Side-chain substitutions in a nanobody against a UBA domain-containing protein

The target was a UBA domain-containing protein from Panicoideae, or possibly one domain of it.

Target sequence: MVMYLRHPDAASKLLSSGFSLEDCTSRAQRLFKDDNHMLYSALTLLRQNIEIRQSFMTLEESYARGYIEYELKDSGML

Starting nanobody, numbered sequentially rather than by an antibody scheme: EVQLVESGGGLVQAGGSLRLSCAASGFTFDKWYAYWYRQAPGKEREWVAAITLDRTTYYADSVKGRFTISRDNSKNTVYLQMNSLKPEDTAVYYCNVLLLPSPDNISRYWGQGTQVTVSS

Computed backbone of the complex, before any changes:
């Protein structure tokens, strides 16, 4: 299931005040849709670590996947 | 060797101001993101502010309107201007920098932290 932002105004408000776990999940689902094992690992890491969420959500898309892979390796989850 | 050195912390009365600096060294490229975090005794570390490559800024609700993050790329330095300080802003403030010379070469660094104490 793809979690769209059902309220675009709410997404804008969250970006101005920080990033929600819901926003992180939606981005991760899109970026890792071709690798469910990686997606599960990414979501576990994002749920547990605010620093990783904030970094992941502020990065350009071209870096976001690689960033998660870096953090998974650094944490010993790969 | 990449190093981050925070400075500018100290003791200040409520309503006062401080300016934190985080000087980064050991790299020569300009693709980096910076973040400020803080941790009070007995509490989880919390995010405070972020600044992107194009200087887009983000703030936690608790500091919005009072704190301003900025960067000086010529000095590889990020700043946090803290105004209207409150006792609940008391914490160790940490600089976090994400270096991205390429999509396949990403690394993350933390400073040692600088203490901010707001008395009242």
């Amino acid at each position: 299931m793809v979690m769209y932002l059902r309220h675009p105004d709410a997404a804008s408000k969250l970006l101005s005040s920080g990033f929600s776990l819901e926003d992180c999940t939606s981005r991760a689902q899109r970026l890792f849709k071709d690798d469910n094992h990686m997606l599960y690992s990414a979501l576990t890491l994002l749920r547990q670590n605010i620093e990783i969420r904030q970094s992941f959500m502020t990065l350009e898309e071209s870096y976001a996947r690689g960033y998660i892979e870096y953090e998974l390796k650094d944490s010993g989850m790969l | 060797e990449v190093q981050l050195v925070e400075s500018g912390g100290g003791l200040v009365q409520a309503g006062g101001s401080l300016r934190l600096s985080c000087a980064a060294s050991g790299f020569t490229f300009d693709k980096w993101y910076a973040y400020w975090y803080r941790q009070a005794p007995g509490k989880e570390r919390e995010w405070v502010a972020a600044i992107t490559l194009d200087r887009t800024t983000y703030y936690a609700d608790s500091v919005k309107g009072r704190f301003t993050i900025s960067r000086d790329n010529s000095k590889n330095t990020v700043y946090l201007q803290m105004n209207s300080l409150k006792p609940e802003d008391t914490a160790v403030y940490y600089c976090n920098v994400l270096l991205l010379p390429s999509p396949d070469n990403i690394s993350r660094y933390w400073g040692q932290g600088t203490q901010v104490t707001v008395s009242s």

All structures and outcomes here were predicted by computer, and none was tested in the laboratory.

Round 1 made the substitution P103Q in the binder's CDR3 loop, where proline rested against target Y63. The variant ranked about level with the starting design, which remained the template for the next round. Glutamine reached target S62 as well as Y63, but the wider contact apparently added little.

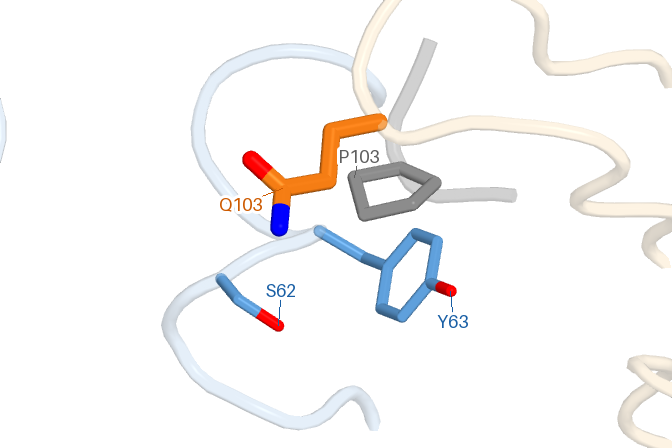
P103Q beside target S62 and Y63, with the old side chain gray, the new one orange and target residues blue, as in all the close-ups. The close-ups each come from a single predicted structure, whose polar contacts are dashed; the description keeps to bonds found in a majority of the models.

Round 2 tried I106F, also in CDR3, where isoleucine lay against target G66, Y67 and Y70. Predicted affinity was higher, and the variant became the template. Phenylalanine touched the same residues, and its ring may have better covered a surface formed by a glycine and two tyrosines. Elsewhere, binder Y33 and Y35 gained hydrogen bonds to target E60 and S55, respectively, so the benefit need not have been local.

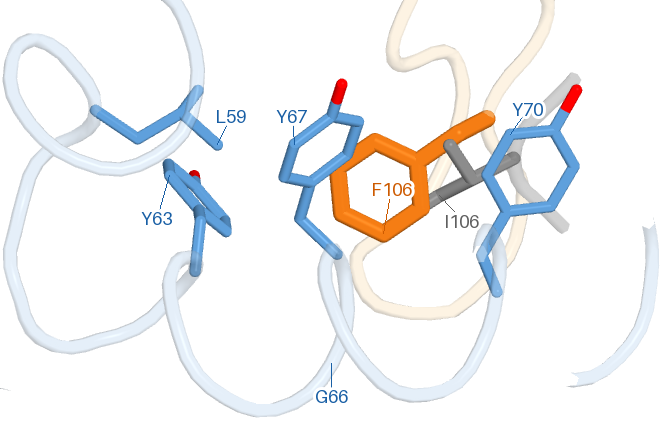
I106F with target L59, Y63, G66, Y67 and Y70.

Round 3 introduced Y35Q in CDR1. The tyrosine had touched target Q54 and S55 and formed hydrogen bonds to S55 and T58. The calculation favored the substitution, and it was carried forward. Glutamine kept only the bond to S55, while neighboring binder Y33 settled against target S55 and T58 and bonded to T58 instead of E60. The slimmer side chain perhaps left Y33 room to sit better.

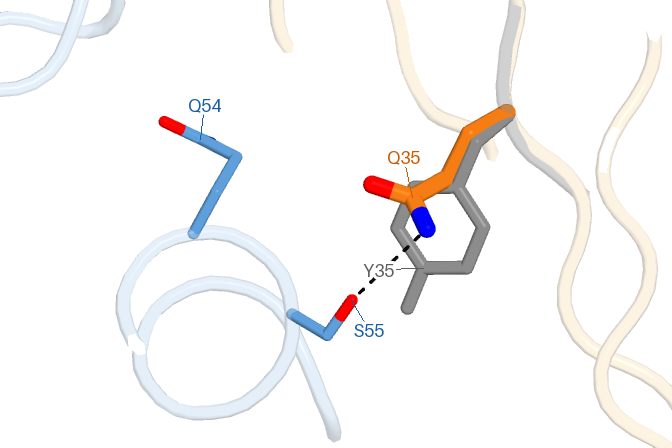
Y35Q near target Q54 and S55, with the old binder laid onto the new pose.

In round 4, R108K replaced a CDR3 arginine that leaned on target Y70, hydrogen-bonded to it, and formed salt bridges with target E71 and D74. This ranked worse and was dropped. Lysine kept the E71 bridge and the packing and backbone bond with Y70, but lost the D74 bridge and the other Y70 bond. Its single amino group probably could not serve as many partners as arginine's broad guanidinium group.

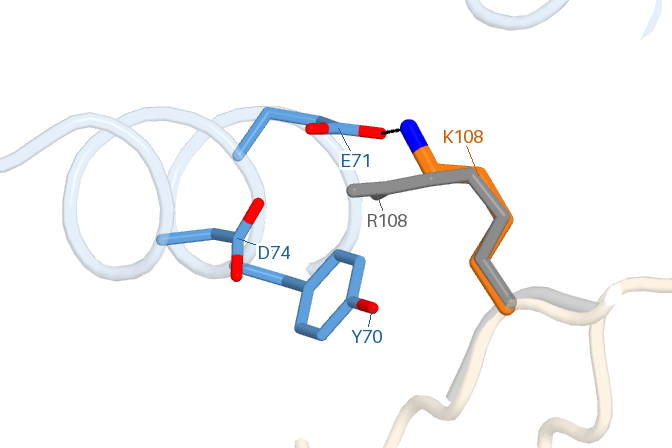
R108K with target Y70, E71 and D74.

Round 5 combined Y33L in CDR1 with S102I and F106L in CDR3. Binder Y33 had contacted target S55, T58 and L59, with a hydrogen bond to T58. S102 had grazed target Y63, and F106 had covered target Y63, G66, Y67 and Y70. Predicted affinity was far lower, and the template stood. The variant could not be placed reliably on the target, so its contacts were unknown. Losing two aromatic rings was a plausible cause, but no single substitution could be blamed.

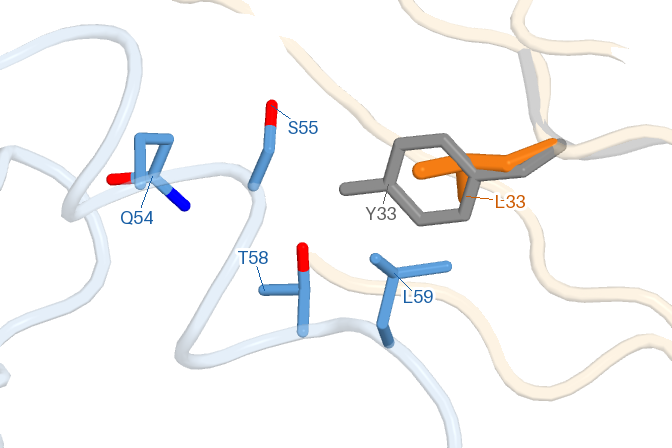
Y33L near target Q54, S55, T58 and L59, with the variant laid onto the earlier design's pose.

Round 6 brought Y33T, F106L and S107I together. It replaced the same two rings, one beside target T58 and L59 and the other among the target's tyrosines, along with a CDR3 serine that brushed target Y70. The calculation strongly disfavored the set. Again no dependable pose emerged. The loss of both rings remained a suspect, though the substitutions could not be separated.

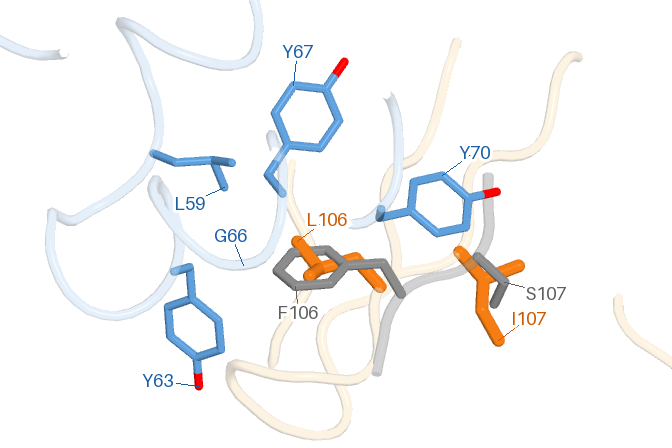
F106L and S107I with target L59, Y63, G66, Y67 and Y70.

Round 7 made Y58T in CDR2, where the binder's tyrosine sat against target T58. It ranked far worse. The new threonine only skimmed target F19 and Q54, and the binder shifted. In its framework, R45 lost a salt bridge to target E51, and W47 left target S16 and S17. The large ring seemed to help set the orientation of the whole nanobody.

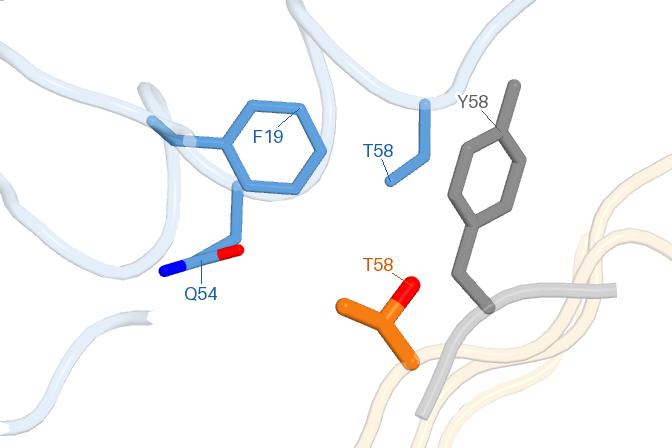
Binder Y58T with target F19, Q54 and T58.

Round 8 tested F106N, at the phenylalanine that spanned target Y63, G66, Y67 and Y70. The result was lower predicted affinity, and the template was unchanged. Asparagine made only a glancing contact with Y70, and binder P103 came away from target Y63. A small polar amide was probably a poor match for this largely aromatic patch.

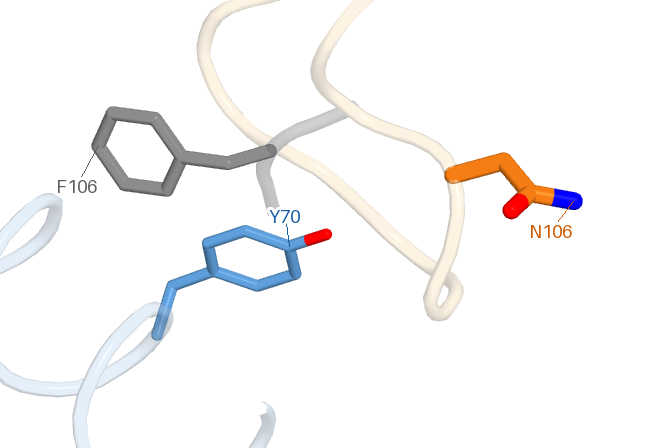
F106N near target Y70, with the old binder laid onto the new pose.

Round 9 changed three CDR3 positions through P103Q, F106I and R108K. The proline had touched target Y63, the phenylalanine had covered the tyrosine patch, and the arginine had engaged target Y70, E71 and D74. The combination ranked better and became the template. Q103 contacted target S62 and Y63, the restored I106 met target G66, Y67 and Y70, and K108 lay on target Y70 while pairing with E71. Binder Y58 also regained contact with target F19.

The contacts did not clearly explain the gain. In earlier backgrounds, P103Q had been neutral, R108K had been disfavored, and isoleucine had ranked below phenylalanine. The credit therefore belonged to the set, a reminder that the effects of substitutions need not add up.

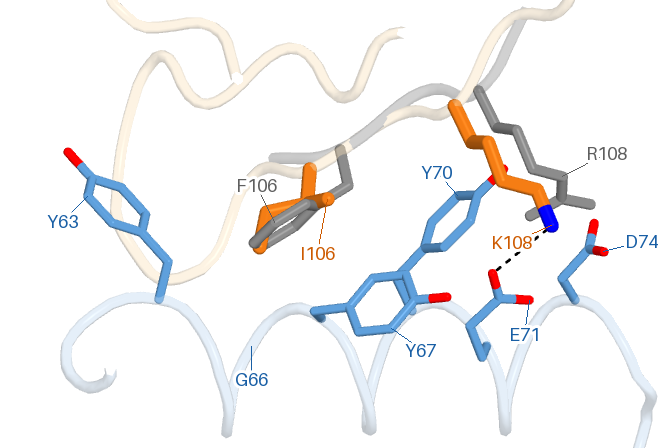
F106I and R108K with target Y63, G66, Y67, Y70, E71 and D74.

Round 10 introduced L98Y at a CDR3 leucine nestled against target L59 and Y67. It was disfavored by the calculation. Tyrosine kept the Y67 contact, reached target Y70 and hydrogen-bonded to E71, but no longer touched L59. Binder K108 also gained a salt bridge to target D74. The added polar interactions apparently did not make up for leucine's nonpolar fit.

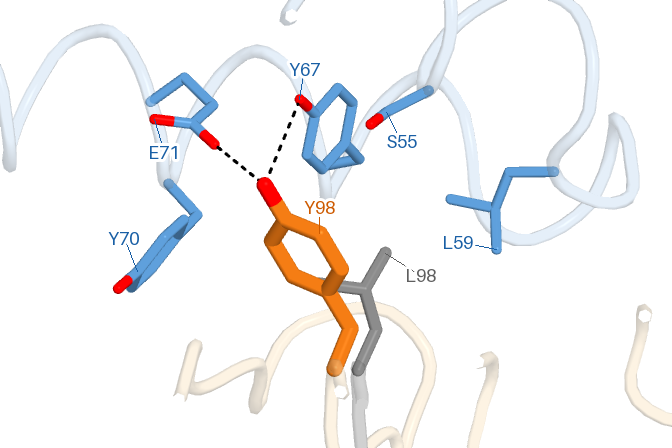
L98Y with target S55, L59, Y67, Y70 and E71.

In round 11, K108D reversed the charge of the lysine that lay along target Y70 and paired with E71. Predicted affinity came out far lower. Aspartate still touched Y70, but put a negative charge beside E71. Exchanging attraction for repulsion was the likely cause.

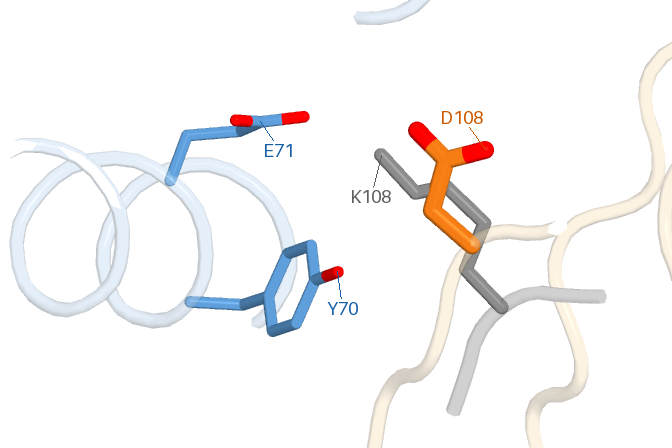
K108D with target Y70 and E71.

Round 12 made Y33N, at the CDR1 tyrosine that covered target T58 and L59 and hydrogen-bonded to T58. The variant ranked worse than the template. Asparagine scarcely reached either residue, and binder T52 and D54 lost interactions with target E60. New contacts elsewhere, including a hydrogen bond from binder Y37 to target Q54, seemingly could not replace the ring's packing.

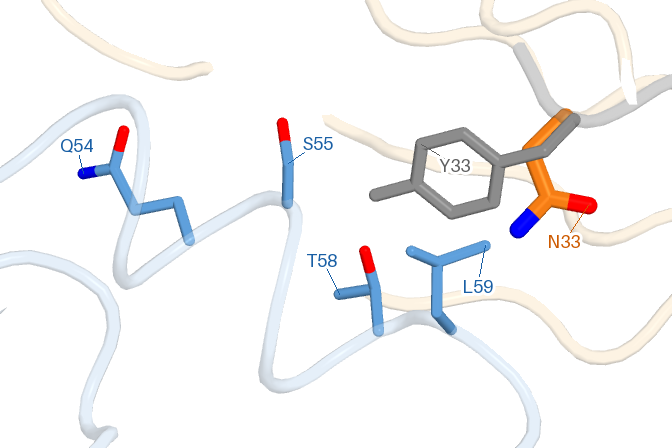
Y33N with target Q54, S55, T58 and L59.

Round 13 tried L100W in CDR3, where leucine pressed against target Y63. Predicted affinity was lower. Tryptophan touched both target L59 and Y63, but binder L98 lost its contact with L59, and binder Q103 parted from target S62 and Y63. The bulky ring may have gained its place by crowding its neighbors.

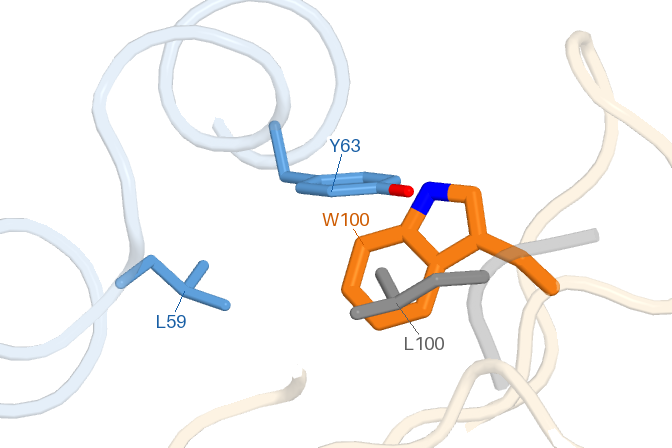
L100W with target L59 and Y63.

Round 14 exchanged the same leucine beside target Y63 for its isomer, through L100I. The calculation disfavored this by a wide margin. Isoleucine still contacted Y63, and the loss of binder Q103's contact with target S62 hardly explained so large an effect. Branching closer to the backbone might have suited the loop poorly.

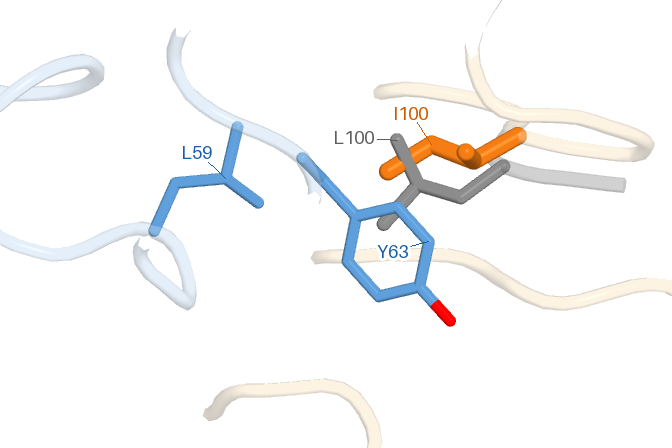
L100I with target L59 and Y63.

Round 15 joined T52G and L53N in CDR2 with S107E in CDR3. T52 had touched target E60, L53 had rested on target E60 and Y63 with a backbone hydrogen bond to E60, and S107 had just reached target Y70. The trio ranked far worse. G52 and E107 made no lasting contact, and N53 only brushed E60, although binder D54 now lay against it. Weaker packing around E60, a looser loop or the new negative charge could each have contributed, and this round could not distinguish them.

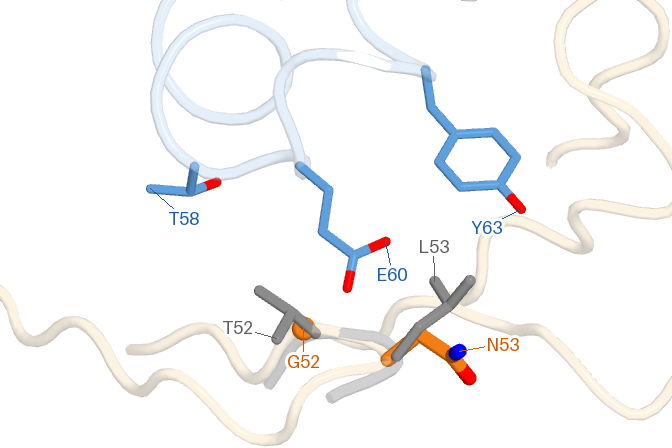
L53N and T52G with target T58, E60 and Y63.

Round 16 made K108N, putting a neutral amide in place of the lysine that met target Y70 and E71. The variant had lower predicted affinity. Asparagine stayed against Y70 but formed no salt bridge. The penalty was milder than with aspartate, consistent with a site where a positive charge helped and a negative one did further harm.

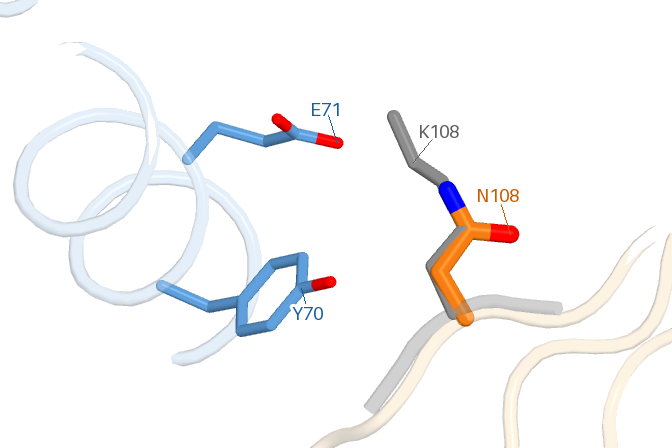
K108N with target Y70 and E71.

In round 17, Y33F removed the hydroxyl from the tyrosine that lay over target T58 and L59 and bonded to T58. Predicted affinity was essentially unchanged, and the template kept its tyrosine. Phenylalanine preserved both packing contacts without the hydrogen bond. Taken with Y33N, this suggested that the ring mattered more than the hydroxyl.

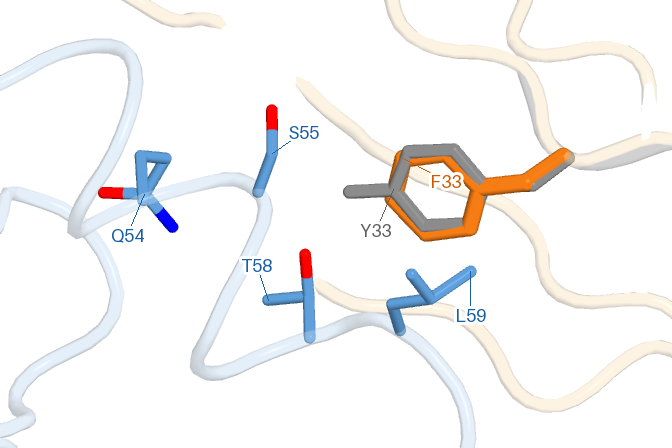
Y33F with target Q54, S55, T58 and L59.

Round 18 tested L100G, removing the side chain that met target Y63. This design ranked far worse. Glycine had no stable contact with the target, and binder I106 gained contact with target Y63 while losing Y70. The missing bulk and added flexibility probably let CDR3 rearrange.

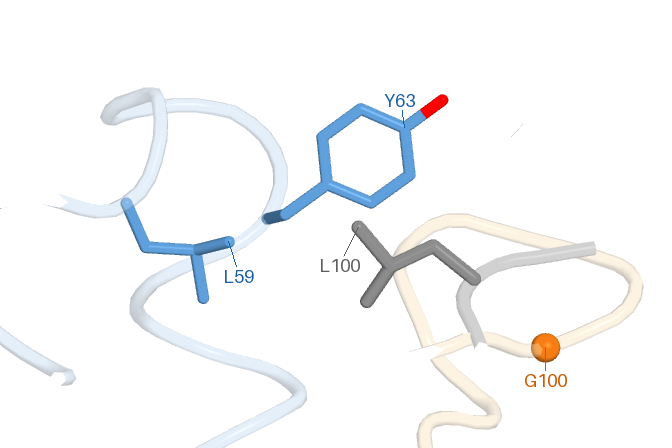
L100G with target L59 and Y63.

Round 19 made L100N, giving the position against target Y63 a polar side chain of roughly leucine's shape. It was strongly disfavored by the calculation, and the template was retained. The pose was too uncertain for contacts to be read. Together with the other substitutions here, the result suggested that both leucine's shape and its nonpolar character mattered.

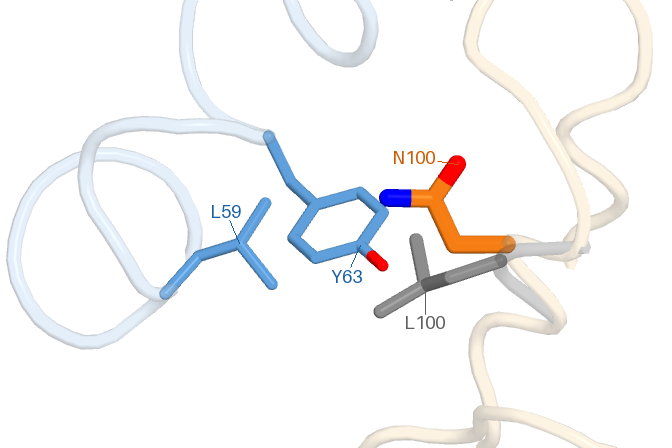
L100N near target L59 and Y63, with the variant laid onto the earlier design's pose.

The best design overall was the template from round 9. It differed from the start by Y35Q, P103Q and R108K, since position 106 had returned to isoleucine. It ranked far better than the starting nanobody, and its interface was predicted with moderate confidence.

Final sequence: EVQLVESGGGLVQAGGSLRLSCAASGFTFDKWYAQWYRQAPGKEREWVAAITLDRTTYYADSVKGRFTISRDNSKNTVYLQMNSLKPEDTAVYYCNVLLLPSQDNISKYWGQGTQVTVSS

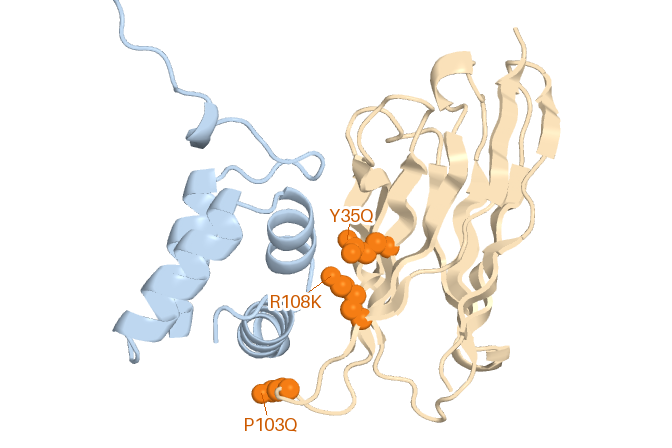
The whole final complex, with the target pale blue, the binder pale orange and side chains that differ from the start shown as orange spheres.

Against this target, the predictions favored well-fitted nonpolar side chains over the surface formed by target L59, Y63, G66, Y67 and Y70. Leucine at binder position 100 outranked every replacement tried, whether larger, smaller, differently branched or polar, and leucine at 98 was preferred to tyrosine. Binder position 106 accepted phenylalanine or isoleucine, depending on the background, while asparagine was disfavored. Around target T58, the calculation favored aromatic rings, with tyrosine or phenylalanine at binder position 33 and tyrosine at 58, alongside a glutamine at 35 that bonded to target S55.

The predictions also favored a positive charge at binder position 108, facing target E71. Arginine ranked better in the direct comparison, although the best combination carried lysine. Binder T52 and L53 against target E60, and framework Y37, R45 and W47 against target E51, S16, S17 and Q54, also supported the modelled interface, but none was tested alone. The changes to avoid, by these calculations, were an acidic or neutral residue at 108, a small side chain in place of the ring at 33 or 58, and any trade of snug leucine packing for extra bulk or a new hydrogen bond.